Engineer: The target is a PAS domain-containing protein from Rhodospirillales: MVHISTIGQKLYSNYMIDSSLDWLPDGATFPVARQEGDIALCRSPVCLELVRYWQGLAARSGGRPEWGQVRLIDLYKIATFLAVKDVIDDGTDFRNRFWGTGLTDALGFEGTNKRISAYEPASMRDAVHQRYTRIARTGLPEMLRGYIASMPGHEHVPFELVHLPLWGEGEGVRQIISAYQFGFVAEADED

The starting design is a 65-residue minibinder: MSEETLEEFVKYFRALVKAFRGERLPSKKAVKRLEELVKEHGITKEELEEIEDNFDELDEKYAGR

Predicted complex (target, then binder):
Amino acid sequence: MVHISTIGQKLYSNYMIDSSLDWLPDGATFPVARQEGDIALCRSPVCLELVRYWQGLAARSGGRPEWGQVRLIDLYKIATFLAVKDVIDDGTDFRNRFWGTGLTDALGFEGTNKRISAYEPASMRDAVHQRYTRIARTGLPEMLRGYIASMPGHEHVPFELVHLPLWGEGEGVRQIISAYQFGFVAEADED
Amino acid sequence: MSEETLEEFVKYFRALVKAFRGERLPSKKAVKRLEELVKEHGITKEELEEIEDNFDELDEKYAGR
């Protein structure tokens, strides 16, 4: 799979998706990554709030915050834009235990209890699976920016997204908590 | 805070807890109502922490039977 880099909003991301079966049912959309990087690049208020919270936990846990340290009273204000995935099947799949209502509204997809292995289209499933597998394996947070697409030629909503790993007690990464901010445009490409 | 405010907070907080456990769909109303209660009643960070720390007991106390 070819990495997507600096493709602007007026161009579709074409990391060579098989277009014959790539689009979701009417009214559904899916995120298309345009860039990825270290969470130091994060800029959106919603994603930054989660990043700062995670970093605070990491500072008090030797860099490996655990799901059990996450307190809902600290996050409820942004819960609409959060997702939490469980790492399942010995790290080979991931299931949404929590899927914020803002994600459903923006994506037209109710992700609650869905597994990445069941995502469609296959090109998106494979890209998302590879990303979550890398995070679970490395324990390194990731930031993404991209846009939401429903079909070629449609208006695209930009977004910023972060993925932050959480460890199980005495185990590897067992959850990945994510925040989305939709409608977010980073500073203009300065190149 | 009043018993009435605490009971209402626990009602909506339960919805969020259950959603984060994967036991039910998330609720827009719950998030909105929790924010309103905190603002309207000046609920402090310490009170919020106490509610979460004791949530199972509070949930049982206010559960419909």

Where do they meet?

Analyst: All structures and binding effects here are predicted by computation, not measured. Residues we number above 65 are the target's, and the rest are the binder's. The binder's first helix covers hydrophobic L72, I73 and F98, with F20 also reaching W67, A79 and V84. The following loop meets T101, D105, E110 and T112. Helix 2 rests on Y76 and K77, and helix 3 brings acidic side chains to R71.

Engineer: What does F20V+E35D do to the starting baseline?

Analyst: Predicted affinity decreases sharply, and no reliable binding pose emerges. Both side chains shrink, so valine probably underfills F20's hydrophobic pocket, while aspartate may fall short of Y76 and K77.

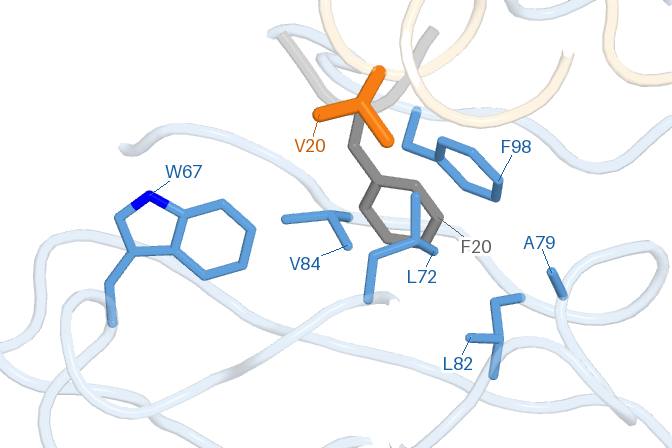
F20V near target W67, L72, V84 and F98, with the old side chain gray, the new one orange and target residues blue. In every panel, a dashed line is a polar contact in that particular model; the discussion ignores those that don't recur across predictions.

Engineer: And L25K+D59S, in the loop and helix 3?

Analyst: It outperforms in silico and becomes the baseline. K25 keeps leucine's contact with T112 but loses E110, and position 59 has no lasting contact either way. Elsewhere, F9 gains I73, L16 gains A79, and F20 trades A79 for V70. Lysine may suit the polar surroundings, but neither swap is tested alone.

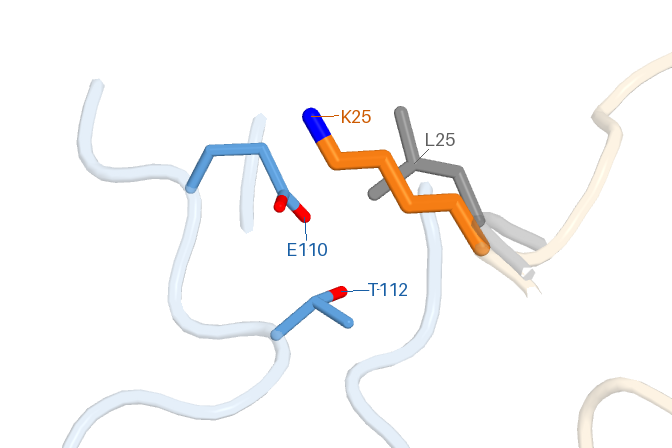
L25K beside target E110 and T112.

Engineer: What about V17W+A19L+R21D+E35W?

Analyst: This is computed to be strongly unfavorable, with no trustworthy pose. Larger residues may crowd L72, F98 and K77, which V17, A19 and E35 respectively touch in the baseline.

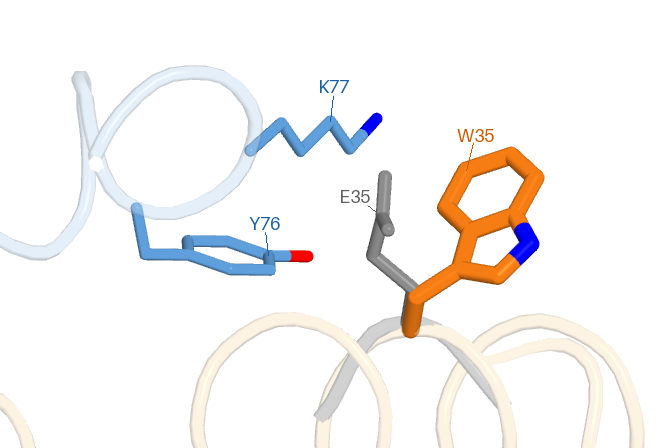
E35W near target Y76 and K77, with the variant overlaid on the earlier pose.

Engineer: Suppose the step is F20Y+P26H+S27D+L34E.

Analyst: It underperforms badly in silico. H26 adds a hydrogen bond to T101's backbone, but Y20 loses V70 and V84, and E34 puts a charge against Y76. Polar groups may fit these hydrophobic contacts poorly.

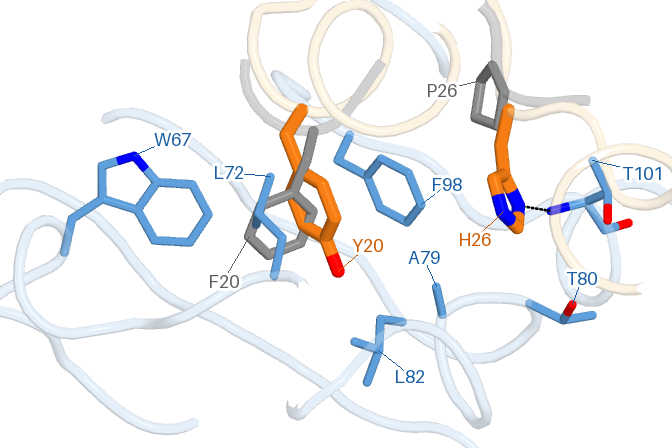
F20Y and P26H among target W67, L72, F98 and T101.

Engineer: How does A19W+F20W fare in helix 1?

Analyst: Predicted affinity decreases steeply, and the pose is uncertain. Both original residues touch F98, where neighboring tryptophans may be too bulky together.

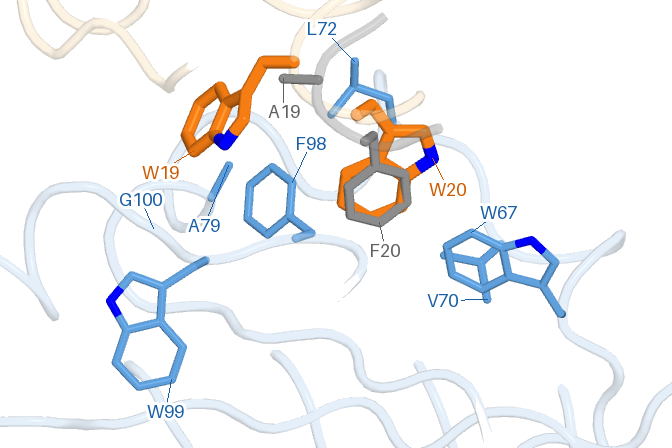
A19W and F20W near target W67, L72 and F98.

Engineer: And K28R+V31A+E35I+L48K?

Analyst: Predicted affinity is essentially unchanged, so the baseline stays. R28 preserves the salt bridge to D105, K48 still lies against I73, and I35 adds Y76 to its K77 contact. Position 31 only grazes the target with either residue.

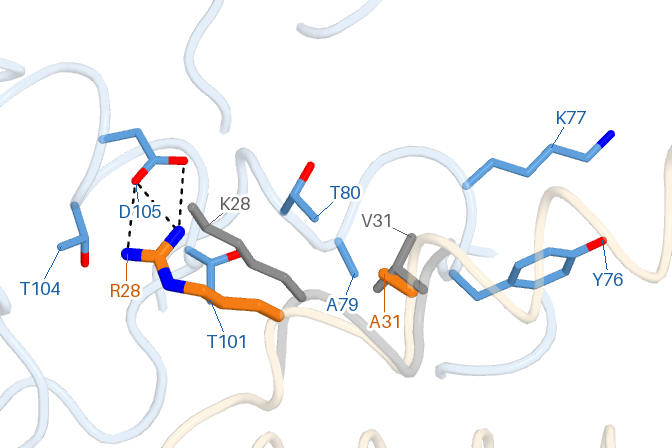
K28R and V31A near target Y76, T80, T101 and D105.

Engineer: What happens with L34V+V38I in helix 2?

Analyst: The pair is computed to be unfavorable. V34 loses leucine's contact with Y76, and I38, like the valine before it, only brushes that ring. The pose shifts and L16 leaves Y76 too, suggesting that leucine's reach helps seat the binder.

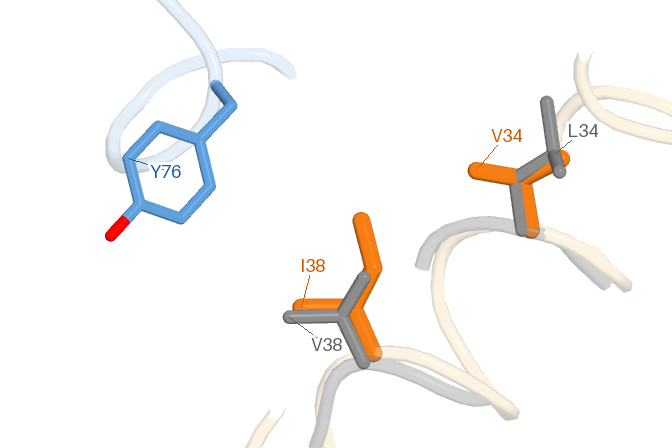
L34V and V38I by target Y76, with the old binder overlaid on the new pose.

Engineer: What comes of F13Y+L16Y+F20A+P26M?

Analyst: It performs about level in silico and is not kept. A20 retains only L72 from the pocket, but Y13 and Y16 hydrogen-bond to the backbones of I73 and L72, respectively, and M26 adds T101. These gains may offset the missing ring.

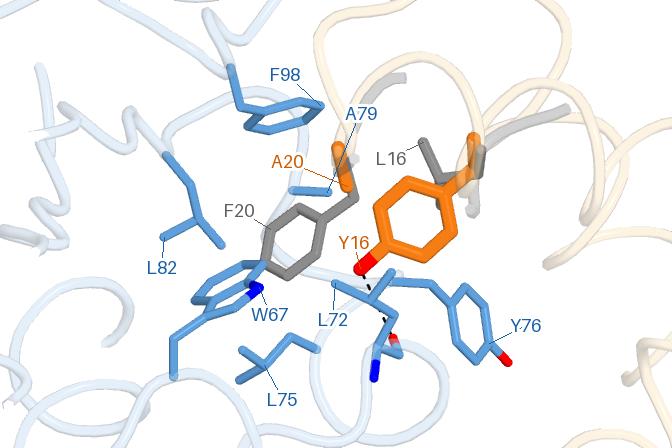
L16Y and F20A near target W67, L72, Y76 and F98.

Engineer: And P26A+K28R+E35I+E52Q?

Analyst: Predicted affinity increases, and the baseline takes all four swaps. The partners stay the same: A26 touches F98, R28 pairs with D105, I35 meets K77, and Q52 lies against R71 and I73. Removing two acidic charges may help, but the contacts don't explain the gain.

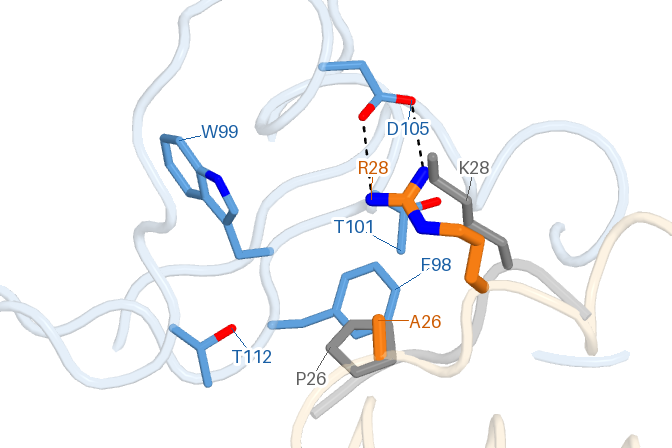
P26A and K28R near target F98, T101 and D105.

Engineer: What if K25S+Q52E follows, restoring that glutamate?

Analyst: Predicted affinity decreases greatly, even though E52 forms a salt bridge with R71. Short S25 only skims E110 and T112, where lysine now makes contact. L16 also loses A79 and F98, and V17 loses L72, so weaker hydrophobic packing may outweigh the new bridge.

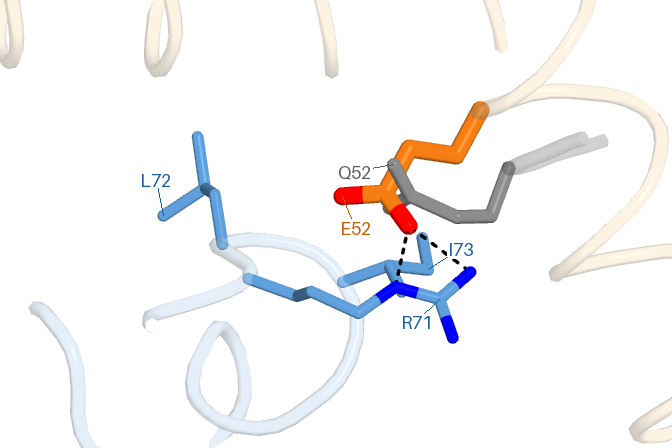
Q52E beside target R71, L72 and I73.

Engineer: How about F13W+A19V+F20I+E49L?

Analyst: It underperforms severely in silico, without a dependable pose. Three of helix 1's hydrophobic contacts change shape at once, and leucine cannot replace E49's salt bridge to R71. Any of these could be responsible.

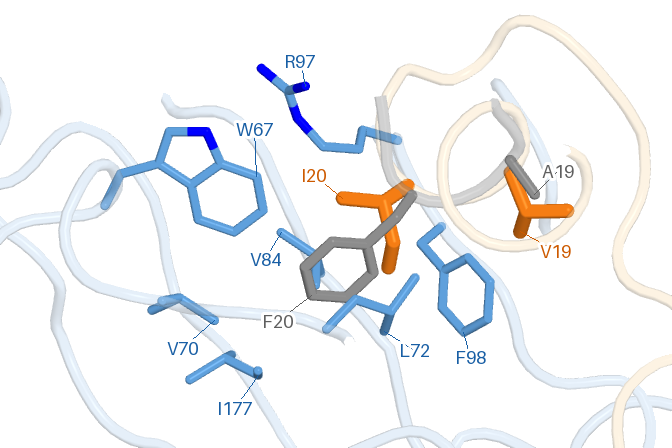
F20I and A19V near target W67, L72 and F98, with the variant overlaid on the earlier pose.

Engineer: And A19E+E49S?

Analyst: The combination is computed to be highly unfavorable. E19 sets a charge against hydrophobic F98, which L16 no longer touches. S49 avoids the like charge of D74 but gives up the R71 salt bridge, possibly a poor trade.

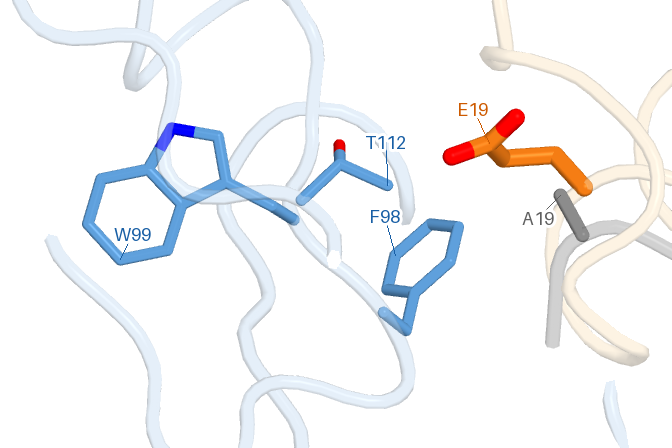
A19E near target F98 and W99.

Engineer: Where does F20W+G22F+V31Y+I35N land?

Analyst: Predicted affinity decreases by a wide margin. W20 keeps phenylalanine's pocket partners, but F22 finds no stable contact, Y31 moves from K77 toward F98, and N35 scarcely reaches K77. L16 loses F98 and V17 loses L72, hinting that added bulk unsettles helix 1.

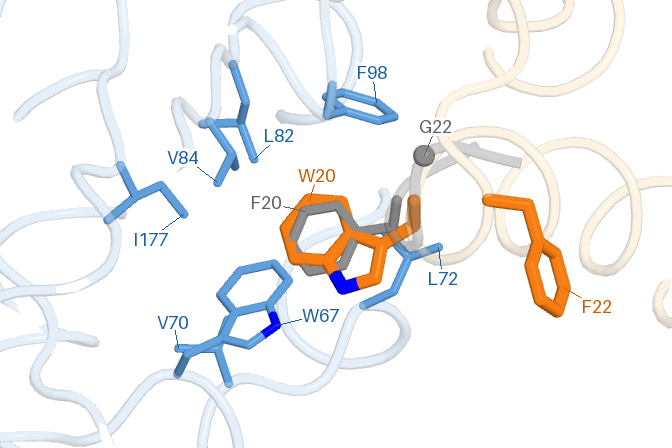
F20W and G22F near target W67, V70, V84 and F98.

Engineer: What does L16M+R21K+K25Y+E49S give?

Analyst: It underperforms heavily in silico. K21 keeps the backbone hydrogen bond to R97, and Y25 keeps E110 and T112. However, M16 holds only F98, dropping L72, Y76 and A79, and S49 again lacks the R71 bridge. Those losses are the likelier causes.

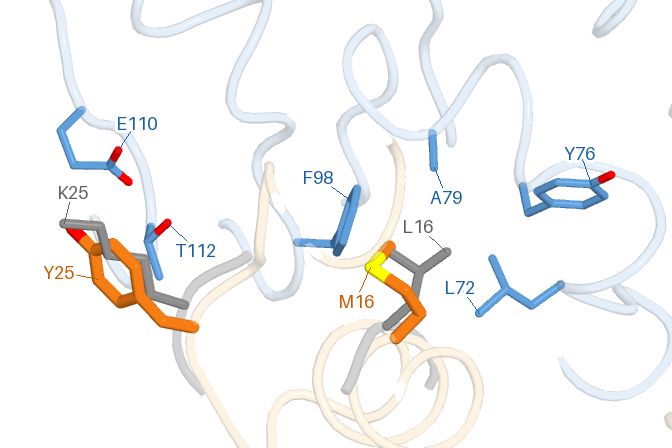
L16M and K25Y near target L72, Y76, F98 and E110.

Engineer: And F13Y+L16F+R28F+L34Q?

Analyst: Predicted affinity decreases substantially. Y13 bonds to I73's backbone but leaves L72, F16 loses F98, and Q34 offers Y76 a polar neighbor. F28 forfeits the D105 salt bridge. Since F13Y is tolerated in an earlier combination, the other swaps look more suspect.

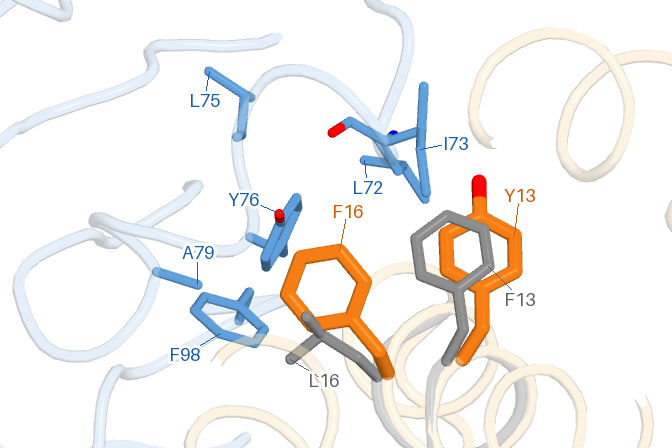
L16F and F13Y near target L72, I73, Y76 and F98.

Engineer: Which design comes out best?

Analyst: The one carrying L25K+P26A+K28R+E35I+E52Q+D59S, which far outperforms the start in silico and has a confidently predicted interface: MSEETLEEFVKYFRALVKAFRGERKASRKAVKRLIELVKEHGITKEELEEIQDNFDELSEKYAGR

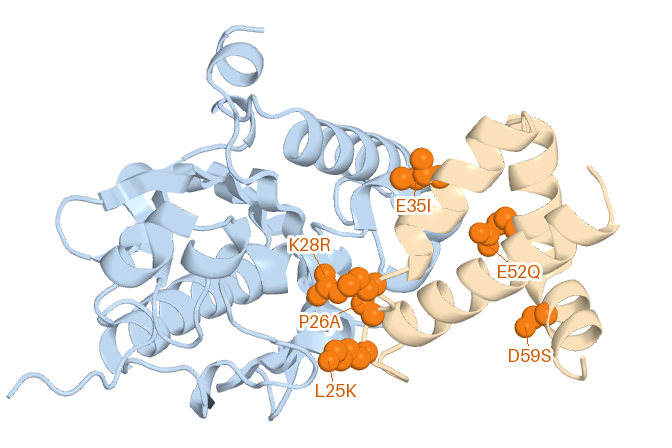
The final complex, with the target pale blue, the binder pale orange and the changed side chains as orange spheres.

Engineer: So what does this target want from a binder?

Analyst: Every step combines swaps, so single-position lessons are inferences. The predictions favor a hydrophobic first helix, with F13 on L72 and I73, leucine at 16 spanning L72 to F98, and small A19 against F98. They favor phenylalanine at 20 in the W67 pocket, although alanine breaks even alongside tyrosines at 13 and 16 and methionine at 26.

Around that core, they favor leucine at 34 on Y76, a positive residue at 28 for D105, and glutamate at 49 for R71. K25, A26, I35 and Q52 suit the edges, at least in combination. They disfavor extra bulk or charge at 19, shortening 34, and gaining polar bonds at the cost of helix 1's packing.